# Recognition of a Ycf48-like domain by an antibody Fv

The target is a photosystem II assembly factor Ycf48/Hcf136-like domain-containing protein from a Poribacteria bacterium, possibly a single domain of it. All structures and binding changes described here are computed, and none has been observed experimentally.

Target sequence: MRSREGETWHALTDTDGCPLLMDQIATDGSTFYGVCASGVYQVDNRTNTWKQIAPEIPYTVTSLAVDRNTLYVGTKHNGIFRFQRNN

Starting design: VH: QVQLQQPGAELVKPGASVKLSCKASGYTFTNRAMNWVKQRPGQGLEWIGNVLTGNGQTNYNEKFKNKATLTVDTSSSTAYMQLSSLTSDDSAFYYCVRGLIKPEHYWGQGTLVTVSA VL: EIVMTQAAPSVPVTPGESVSISCRSSKSLVDSKGNTYLNWFLQRPGQSPQLLIYRGSNRASGVPDRFSGSGSETAFTLRTSRVEAEDVGVYYCMQFDESPETFGSGTKLELK

Co-folded model of the target and the binder:
Amino acid sequence: MRSREGETWHALTDTDGCPLLMDQIATDGSTFYGVCASGVYQVDNRTNTWKQIAPEIPYTVTSLAVDRNTLYVGTKHNGIFRFQRNN
Amino acid sequence: QVQLQQPGAELVKPGASVKLSCKASGYTFTNRAMNWVKQRPGQGLEWIGNVLTGNGQTNYNEKFKNKATLTVDTSSSTAYMQLSSLTSDDSAFYYCVRGLIKPEHYWGQGTLVTVSA
Amino acid sequence: EIVMTQAAPSVPVTPGESVSISCRSSKSLVDSKGNTYLNWFLQRPGQSPQLLIYRGSNRASGVPDRFSGSGSETAFTLRTSRVEAEDVGVYYCMQFDESPETFGSGTKLELK
Repeated sequence: MRSREGETWHALTDTDGCPLLMDQIATDGSTFYGVCASGVYQVDNRTNTWKQIAPEIPYTVTSLAVDRNTLYVGTKHNGIFRFQRNN
Repeated sequence: QVQLQQPGAELVKPGASVKLSCKASGYTFTNRAMNWVKQRPGQGLEWIGNVLTGNGQTNYNEKFKNKATLTVDTSSSTAYMQLSSLTSDDSAFYYCVRGLIKPEHYWGQGTLVTVSA
Repeated sequence: EIVMTQAAPSVPVTPGESVSISCRSSKSLVDSKGNTYLNWFLQRPGQSPQLLIYRGSNRASGVPDRFSGSGSETAFTLRTSRVEAEDVGVYYCMQFDESPETFGSGTKLELK
């Protein structure tokens, strides 16, 4: 996920300034969620960074969905992981 | 820097149990799963299972479900594998591995378990 | 479970040569989106395995660009150009398309 700053595009970073590229992205209309190798993340709209909200899922992730207060992460062979959002 | 520290060797008798440790440092222990891999001398590698270090949930290779028990101690950032009812077939190197199917990998140095009659 | 086959148990090489190491799977490791569920590891003498190539073709951090991975479906190749002494060791492929993750038997790269 990238943001525009002037005419230059930048990858969003984690809180340490490292760019993150997500395998899956979802939105609830107010913010964005992502999943990558190191875990599950939410965009902090104040800082425009990825904030980790759940740990690594040690399986191949195939999908990410949000329904109100719950994130669902689908895996290839290990079912669906559910996470409650922190507001 | 990430480190996974394992004891170098364990000598045990047939029929006994052994509990192998893997002390992690350099990262938030509860954010990453831990895998265990067996390597018999001169033979290939076998995945034993993993543990979700934040809640202790485990997944096992069916071949090892009745041989290995994976646990964690989050206060000491240590993963454990207990091997039960030891036989000579259990003589092997055992590695703890962070990130086995992920692009960032870290392997412990391995513990050589020798089961001696 | 998916069987991984490395038909050559060893490959002798002269320093500076290019070499290819083959790995075959009993089922396709490539999904309809083109994702490849195969990793390559090198275990140097007396050391733990280390990741060389992830997801079929992506070099791990710190791995020299003389290493490359290729292949599709059930047939995969690790190639290293201009072999150096530090490349000696046993090369393993591993699938993670389905659990349990499984490894090939290994191919030892030896200097002549």

Numbering runs sequentially along each chain, without an antibody numbering scheme. The starting Fv straddles the target loop from E56 to T60. Heavy N31, R32, A33 and K102 gather around target E56, while heavy N50, L52, N59 and I101 meet target P58 and Y59. Light Y37, D97 and E98 cover target T60, K76 and H77. Each mutant is built on the working design, the best so far, and compared with it.

1. The substitution is P to K at heavy position 103, where the CDR-H3 proline rests against target A37. The predicted effect is positive, and the mutant becomes the working design. The backbones of heavy K103 and E104 hydrogen-bond to target D16, and heavy Q57 meets target F81, although light D97 loses its backbone bond to target H77. Removing proline probably frees the loop to approach D16.

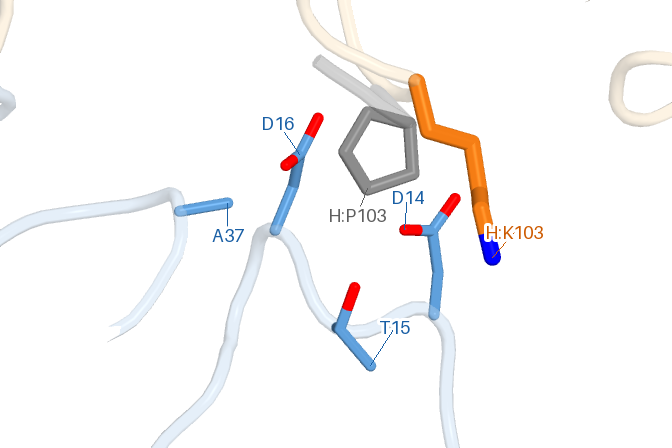
P to K at heavy 103 near target D16 and A37, with the old side chain gray, the new one orange and target residues blue. The close-ups each come from a single predicted structure, whose polar contacts are dashed; the text counts only contacts that most of the models share.

2. The mutant has I to T at heavy position 101, where isoleucine lies against target P58 and Y59. Predicted affinity decreases, and the substitution is not kept. Threonine only grazes P58. In these surroundings, the smaller, polar side chain seems to give up nonpolar contact with nothing to replace it.

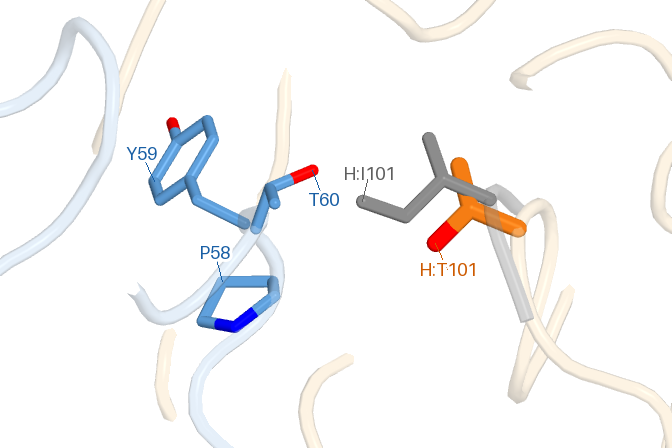
I to T at heavy 101, with target P58, Y59 and T60.

3. This mutant combines A to K at heavy position 33, K to N at heavy 103 and Y to T at light 37. The alanine touches target E56 and P58, the lysine backbone bonds to target D16, and the tyrosine covers target T60 and K76. Predicted binding is much weaker, with no reliable pose. Lysine may crowd the space alanine occupies, but the substitutions cannot be judged separately.

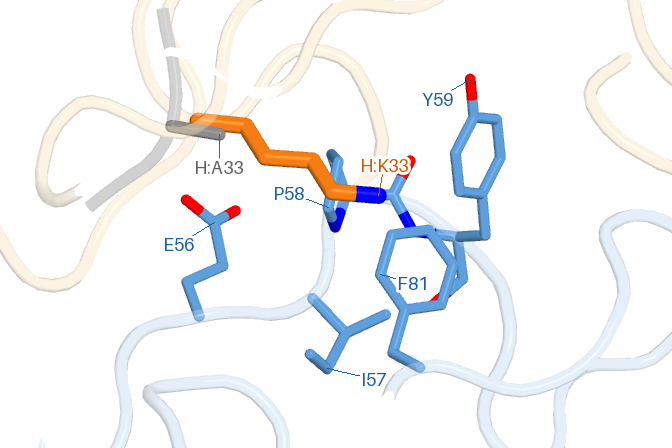
A to K at heavy 33, overlaid on the earlier pose, with target E56, P58 and Y59.

4. The heavy chain takes Q to E at position 57, G to N at 99, I to S at 101 and K to P at 103. The old residues respectively touch target F81, brush E56, cover P58 and Y59, and bond to D16. The mutant scores far below the working design and cannot be placed with confidence. Restoring proline plausibly undoes the approach to D16, and serine offers little packing surface.

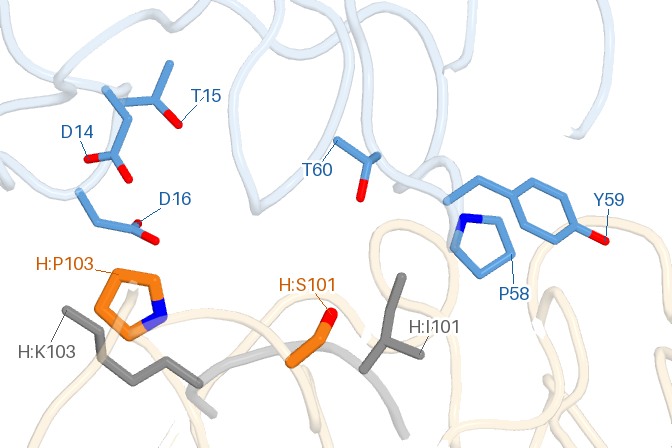
I to S at heavy 101 and K to P at heavy 103, with target D16, P58 and Y59.

5. Next come N to M at heavy position 50, E to L at heavy 104 and E to T at light 98. The asparagine touches target P58 and hydrogen-bonds to Y59. The heavy glutamate bonds through its backbone to target D16, despite their like charges, and the light glutamate leans on target H77. The combination is computed to be strongly unfavorable, leaving the pose uncertain. Leucine would remove the repulsion, so the cost may lie elsewhere.

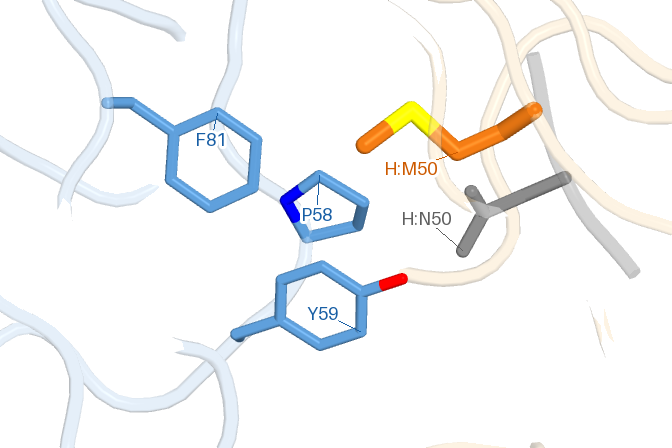
N to M at heavy 50, with target P58, Y59 and F81.

6. The substitutions are I to L at heavy position 101, Y to V at light 37 and F to W at light 96. Isoleucine contacts target P58 and Y59, tyrosine contacts target T60 and K76, and phenylalanine just reaches T60. Predicted affinity decreases sharply, and no dependable pose emerges. Valine may forfeit the tyrosine's contacts without offering a polar substitute.

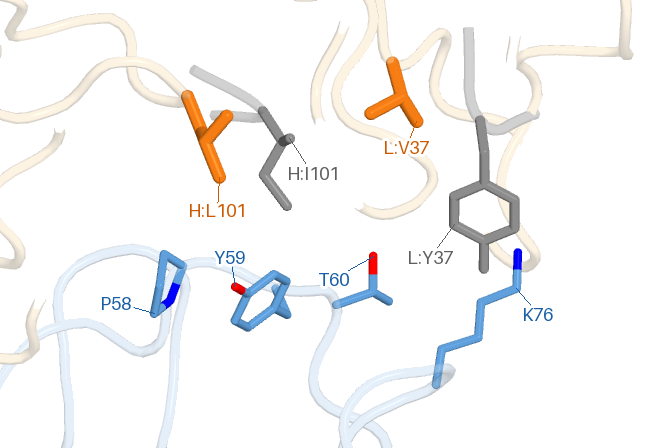
I to L at heavy 101 and Y to V at light 37, with target P58, Y59, T60 and K76.

7. The mutant carries E to R at heavy position 104, D to G at light 31 and S to G at light 99. The glutamate sits beside acidic target D16, the aspartate has no lasting contact, and the serine skims target Y59 and N78. It scores above the working design and replaces it. Heavy R104 bonds to the D16 backbone and packs against D16 and target C18. Heavy R32 and R98 gain salt bridges to D16, and R32 also bonds to target T15. Neither glycine holds a steady contact. Charge reversal is the likeliest explanation, though it is not tested alone.

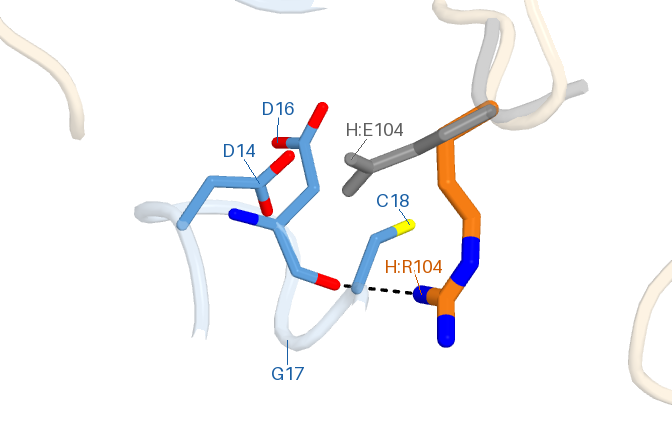
E to R at heavy 104, with target D14, D16 and C18.

8. Here R to K at heavy position 32 joins K to N at light 33 and F to W at light 96. The arginine forms salt bridges with target D14 and D16, bonds to T15 and touches S38 and E56. The lysine has no steady partner, and the phenylalanine grazes target T60. The predicted effect is strongly negative, with no settled pose. Suspicion falls on the loss of the well-connected arginine.

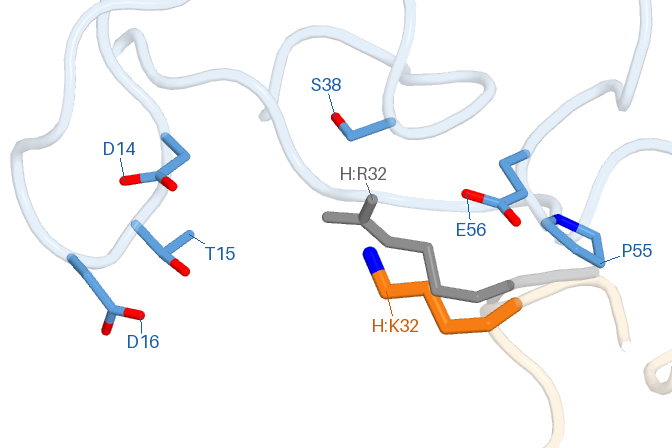
R to K at heavy 32, with target D14, T15, D16 and E56.

9. The heavy chain receives N to D at position 50, L to W at 52 and N to L at 59, and the light chain Y to F at 37. Both asparagines contact target Y59, the leucine nestles among target P58, F81 and F83, and the tyrosine meets target T60 and K76. The mutant is computed to be highly unfavorable, and its placement is unresolved. Tryptophan may be too bulky for the leucine's site, among other possible causes.

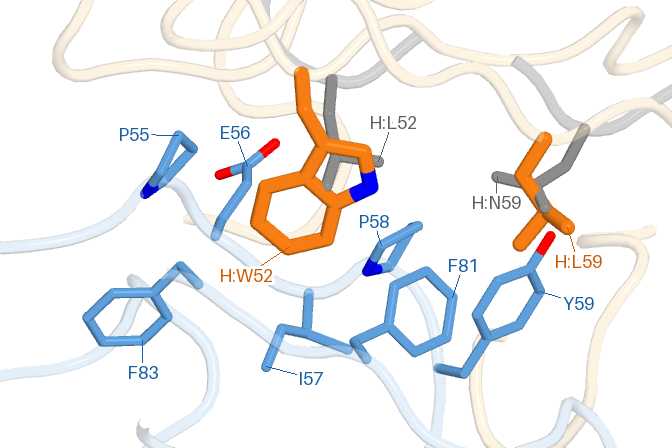
L to W at heavy 52 and N to L at heavy 59, with target P58, Y59, F81 and F83.

10. The sole substitution is R to K at heavy position 32, which engages target D14, T15, D16, S38 and E56. Predicted binding is far weaker, and no reliable pose remains. This change would suffice to explain mutant 8. Positive charge alone appears inadequate: arginine's flat guanidinium group can bond in several directions across a span that lysine's compact amino group probably cannot cover.

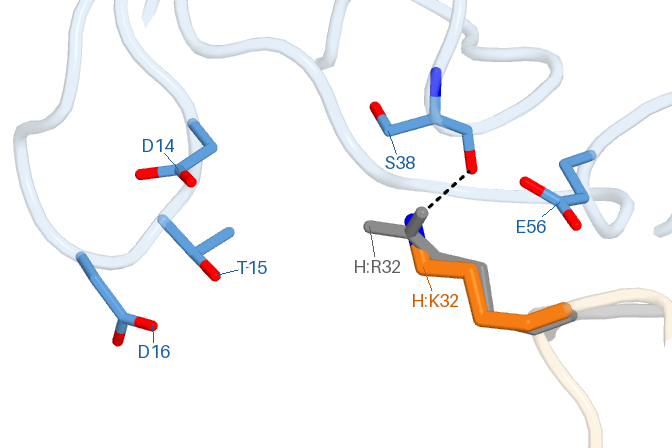
R to K at heavy 32, with target D14, T15, D16, S38 and E56.

11. The heavy substitutions are T to A at position 30, N to A at 31, L to A at 52 and I to V at 101. The old residues respectively brush target P55, bond to Q52 and E56, pack against P58, F81 and F83, and cover P58 and Y59. The mutant scores far below the working design, without a credible pose. Every side chain shrinks, probably sacrificing both polar and nonpolar contacts.

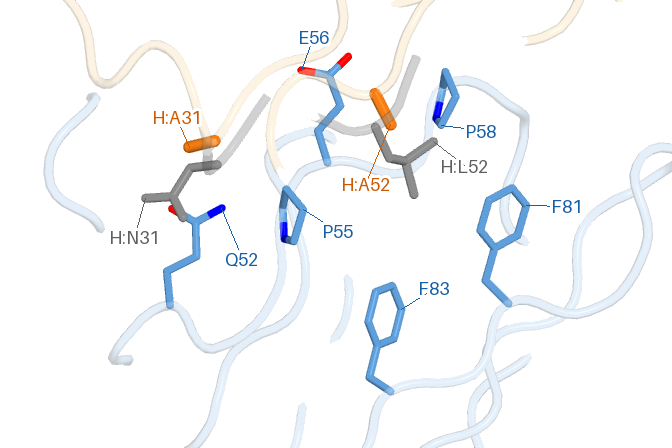
N to A at heavy 31 and L to A at heavy 52, with target Q52, P58, F81 and F83.

12. This mutant has R to S at heavy position 32, D to E at light 97 and G to S at light 99. The arginine bridges target D14 and D16, the aspartate pairs with target K76, and the glycine has no steady contact. Predicted affinity decreases greatly, and the pose is undetermined. Serine lacks arginine's charge and reach, a likely cause, although the light substitutions may contribute.

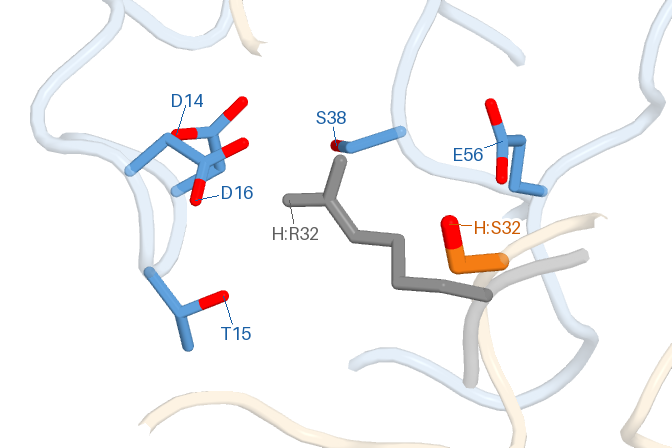
R to S at heavy 32, overlaid on the earlier pose, with target D14, T15 and D16.

13. I to T at heavy position 101 accompanies light K to N at 33, Y to D at 37 and F to W at 96. Isoleucine covers target P58 and Y59, lysine has no steady partner, tyrosine lies on target T60 and K76, and phenylalanine grazes T60. Predicted binding is stronger, and this becomes the working design. Heavy T101 hydrogen-bonds to the P58 backbone, light D37 and R55 bond to T60, and light W96 packs against Y59. Light N33 stays out of contact, while heavy R32 gains a salt bridge to target E56. Tryptophan may supply the Y59 packing missing from mutant 2, but no substitution can be credited alone.

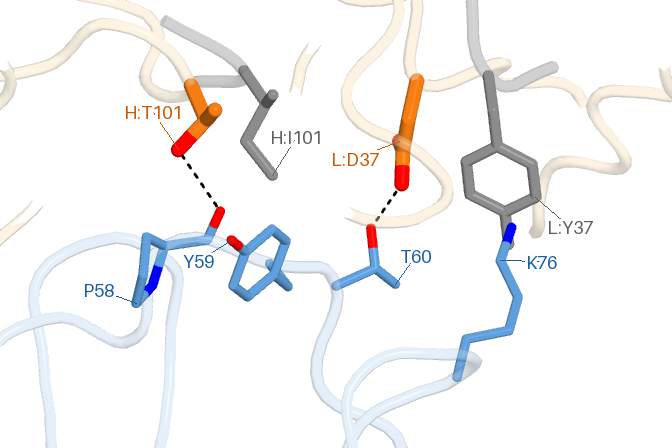
I to T at heavy 101 and Y to D at light 37, with target P58, Y59, T60 and K76.

14. The changes are Y to D at heavy position 106, R to N at light 55 and D to S at light 97. Tyrosine skims target D16, arginine bonds to target T60, and aspartate forms a salt bridge with target K76 and bonds to H77 and N78. The predicted effect is markedly negative. Light S97 only brushes H77 and N78, the other new residues lack steady contacts, and heavy R32 and R98 lose their bridges to D16. A bond from heavy N50 to target Y59 apparently cannot offset losses at both ends of the site.

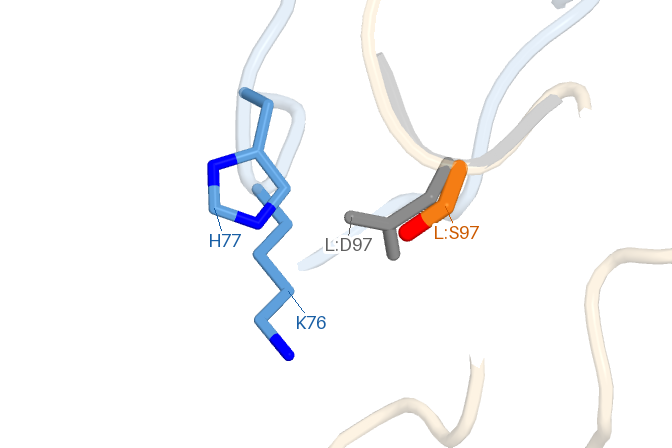
D to S at light 97, with target K76 and H77.

15. The substitution is S to M at light position 32, a CDR-L1 residue without steady target contact. Predicted affinity is essentially unchanged, and the working design stays. Methionine grazes target T62, and heavy R32 touches target S38. The position seems too peripheral for the added bulk to matter.

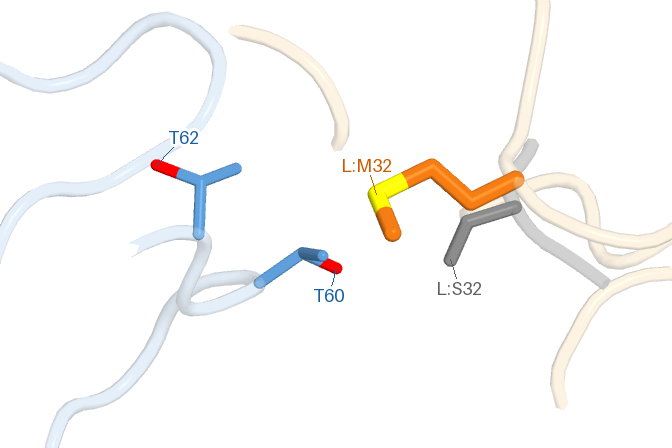
S to M at light 32, with target T60 and T62.

16. The heavy chain takes R to K at position 32, T to F at 101 and R to E at 104, with D to Y at light 37. The old residues respectively engage target T15, D16 and E56, bond to P58, rest on D16, and bond to T60. The mutant is computed to be very unfavorable and has no trustworthy pose. It repeats the lysine of mutant 10 and returns a negative charge to the vicinity of D16, both plausible liabilities.

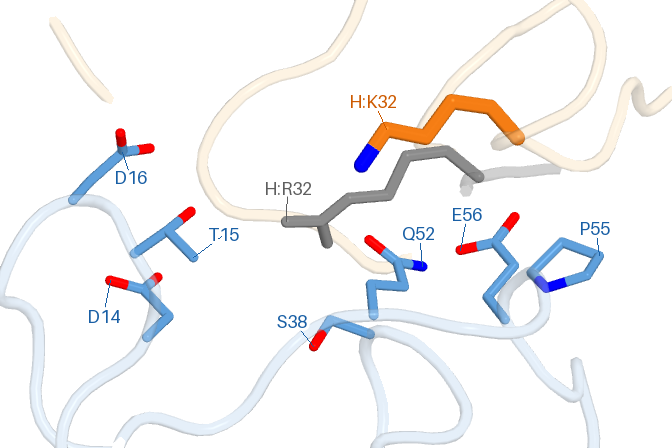
R to K at heavy 32, with target T15, D16 and E56.

17. The substitutions are R to H at heavy position 32, N to I at heavy 50, S to T at light 32 and D to L at light 37. Arginine links target T15, D16 and E56, asparagine brushes target P58 and Y59, serine has no steady contact, and aspartate bonds to target T60. Predicted binding is much weaker. Heavy H32 merely skims target P55 and E56, both new light residues only graze T60, and heavy R98 loses its bridge to D16. Heavy I50 packs on P58, and bonds to target Y59 and R82 appear, but these probably cannot replace the lost salt bridges.

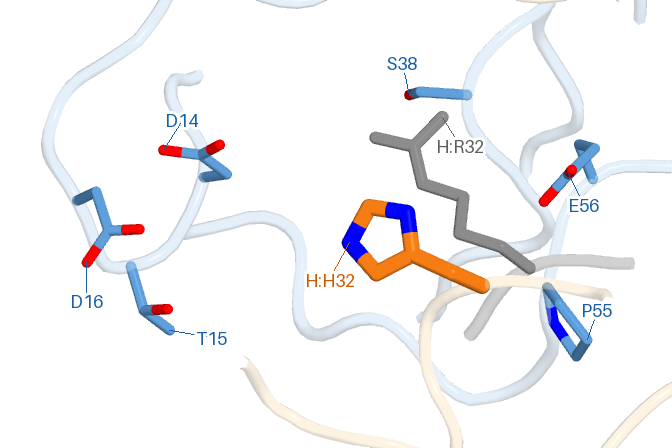
R to H at heavy 32, with target D16, P55 and E56.

The best design is mutant 13, which includes the substitutions of mutants 1 and 7. Its predicted binding is far stronger than that of the starting design, and its interface is modelled with confidence.

Final design: VH: QVQLQQPGAELVKPGASVKLSCKASGYTFTNRAMNWVKQRPGQGLEWIGNVLTGNGQTNYNEKFKNKATLTVDTSSSTAYMQLSSLTSDDSAFYYCVRGLTKKRHYWGQGTLVTVSA VL: EIVMTQAAPSVPVTPGESVSISCRSSKSLVGSNGNTDLNWFLQRPGQSPQLLIYRGSNRASGVPDRFSGSGSETAFTLRTSRVEAEDVGVYYCMQWDEGPETFGSGTKLELK

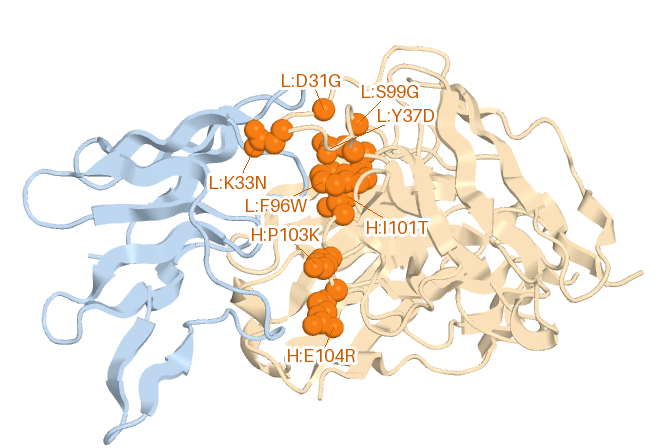
The final complex, with the target pale blue, the binder pale orange and side chains that differ from the start as orange spheres.

The predictions favor positive charge facing target D16 and E56, supplied by heavy R32, R98, K102 and R104. Arginine at heavy 32 is the clearest requirement, since even lysine is computed to be a poor substitute. Nearby, the favored design has a hydrogen-bonding amide at heavy 31 for target Q52, a small residue at heavy 33 against target E56, and leucine at heavy 52 for target P58, F81 and F83.

The center of the site appears to want aromatic packing on target Y59, from light W96, alongside short polar partners: heavy T101 for the target P58 backbone and light D37 for target T60, which light R55 also engages. These features are supported as a group. At the far end, acidic light D97 suits target K76 and bonds to target H77 and N78.

The predictions disfavor replacing heavy R32, keeping proline at heavy 103, and placing threonine at heavy 101 without compensating contacts. Less directly, they argue against acidic residues near target D16 and against shortening the side chains that reach target T60, K76 and F81 in the final design.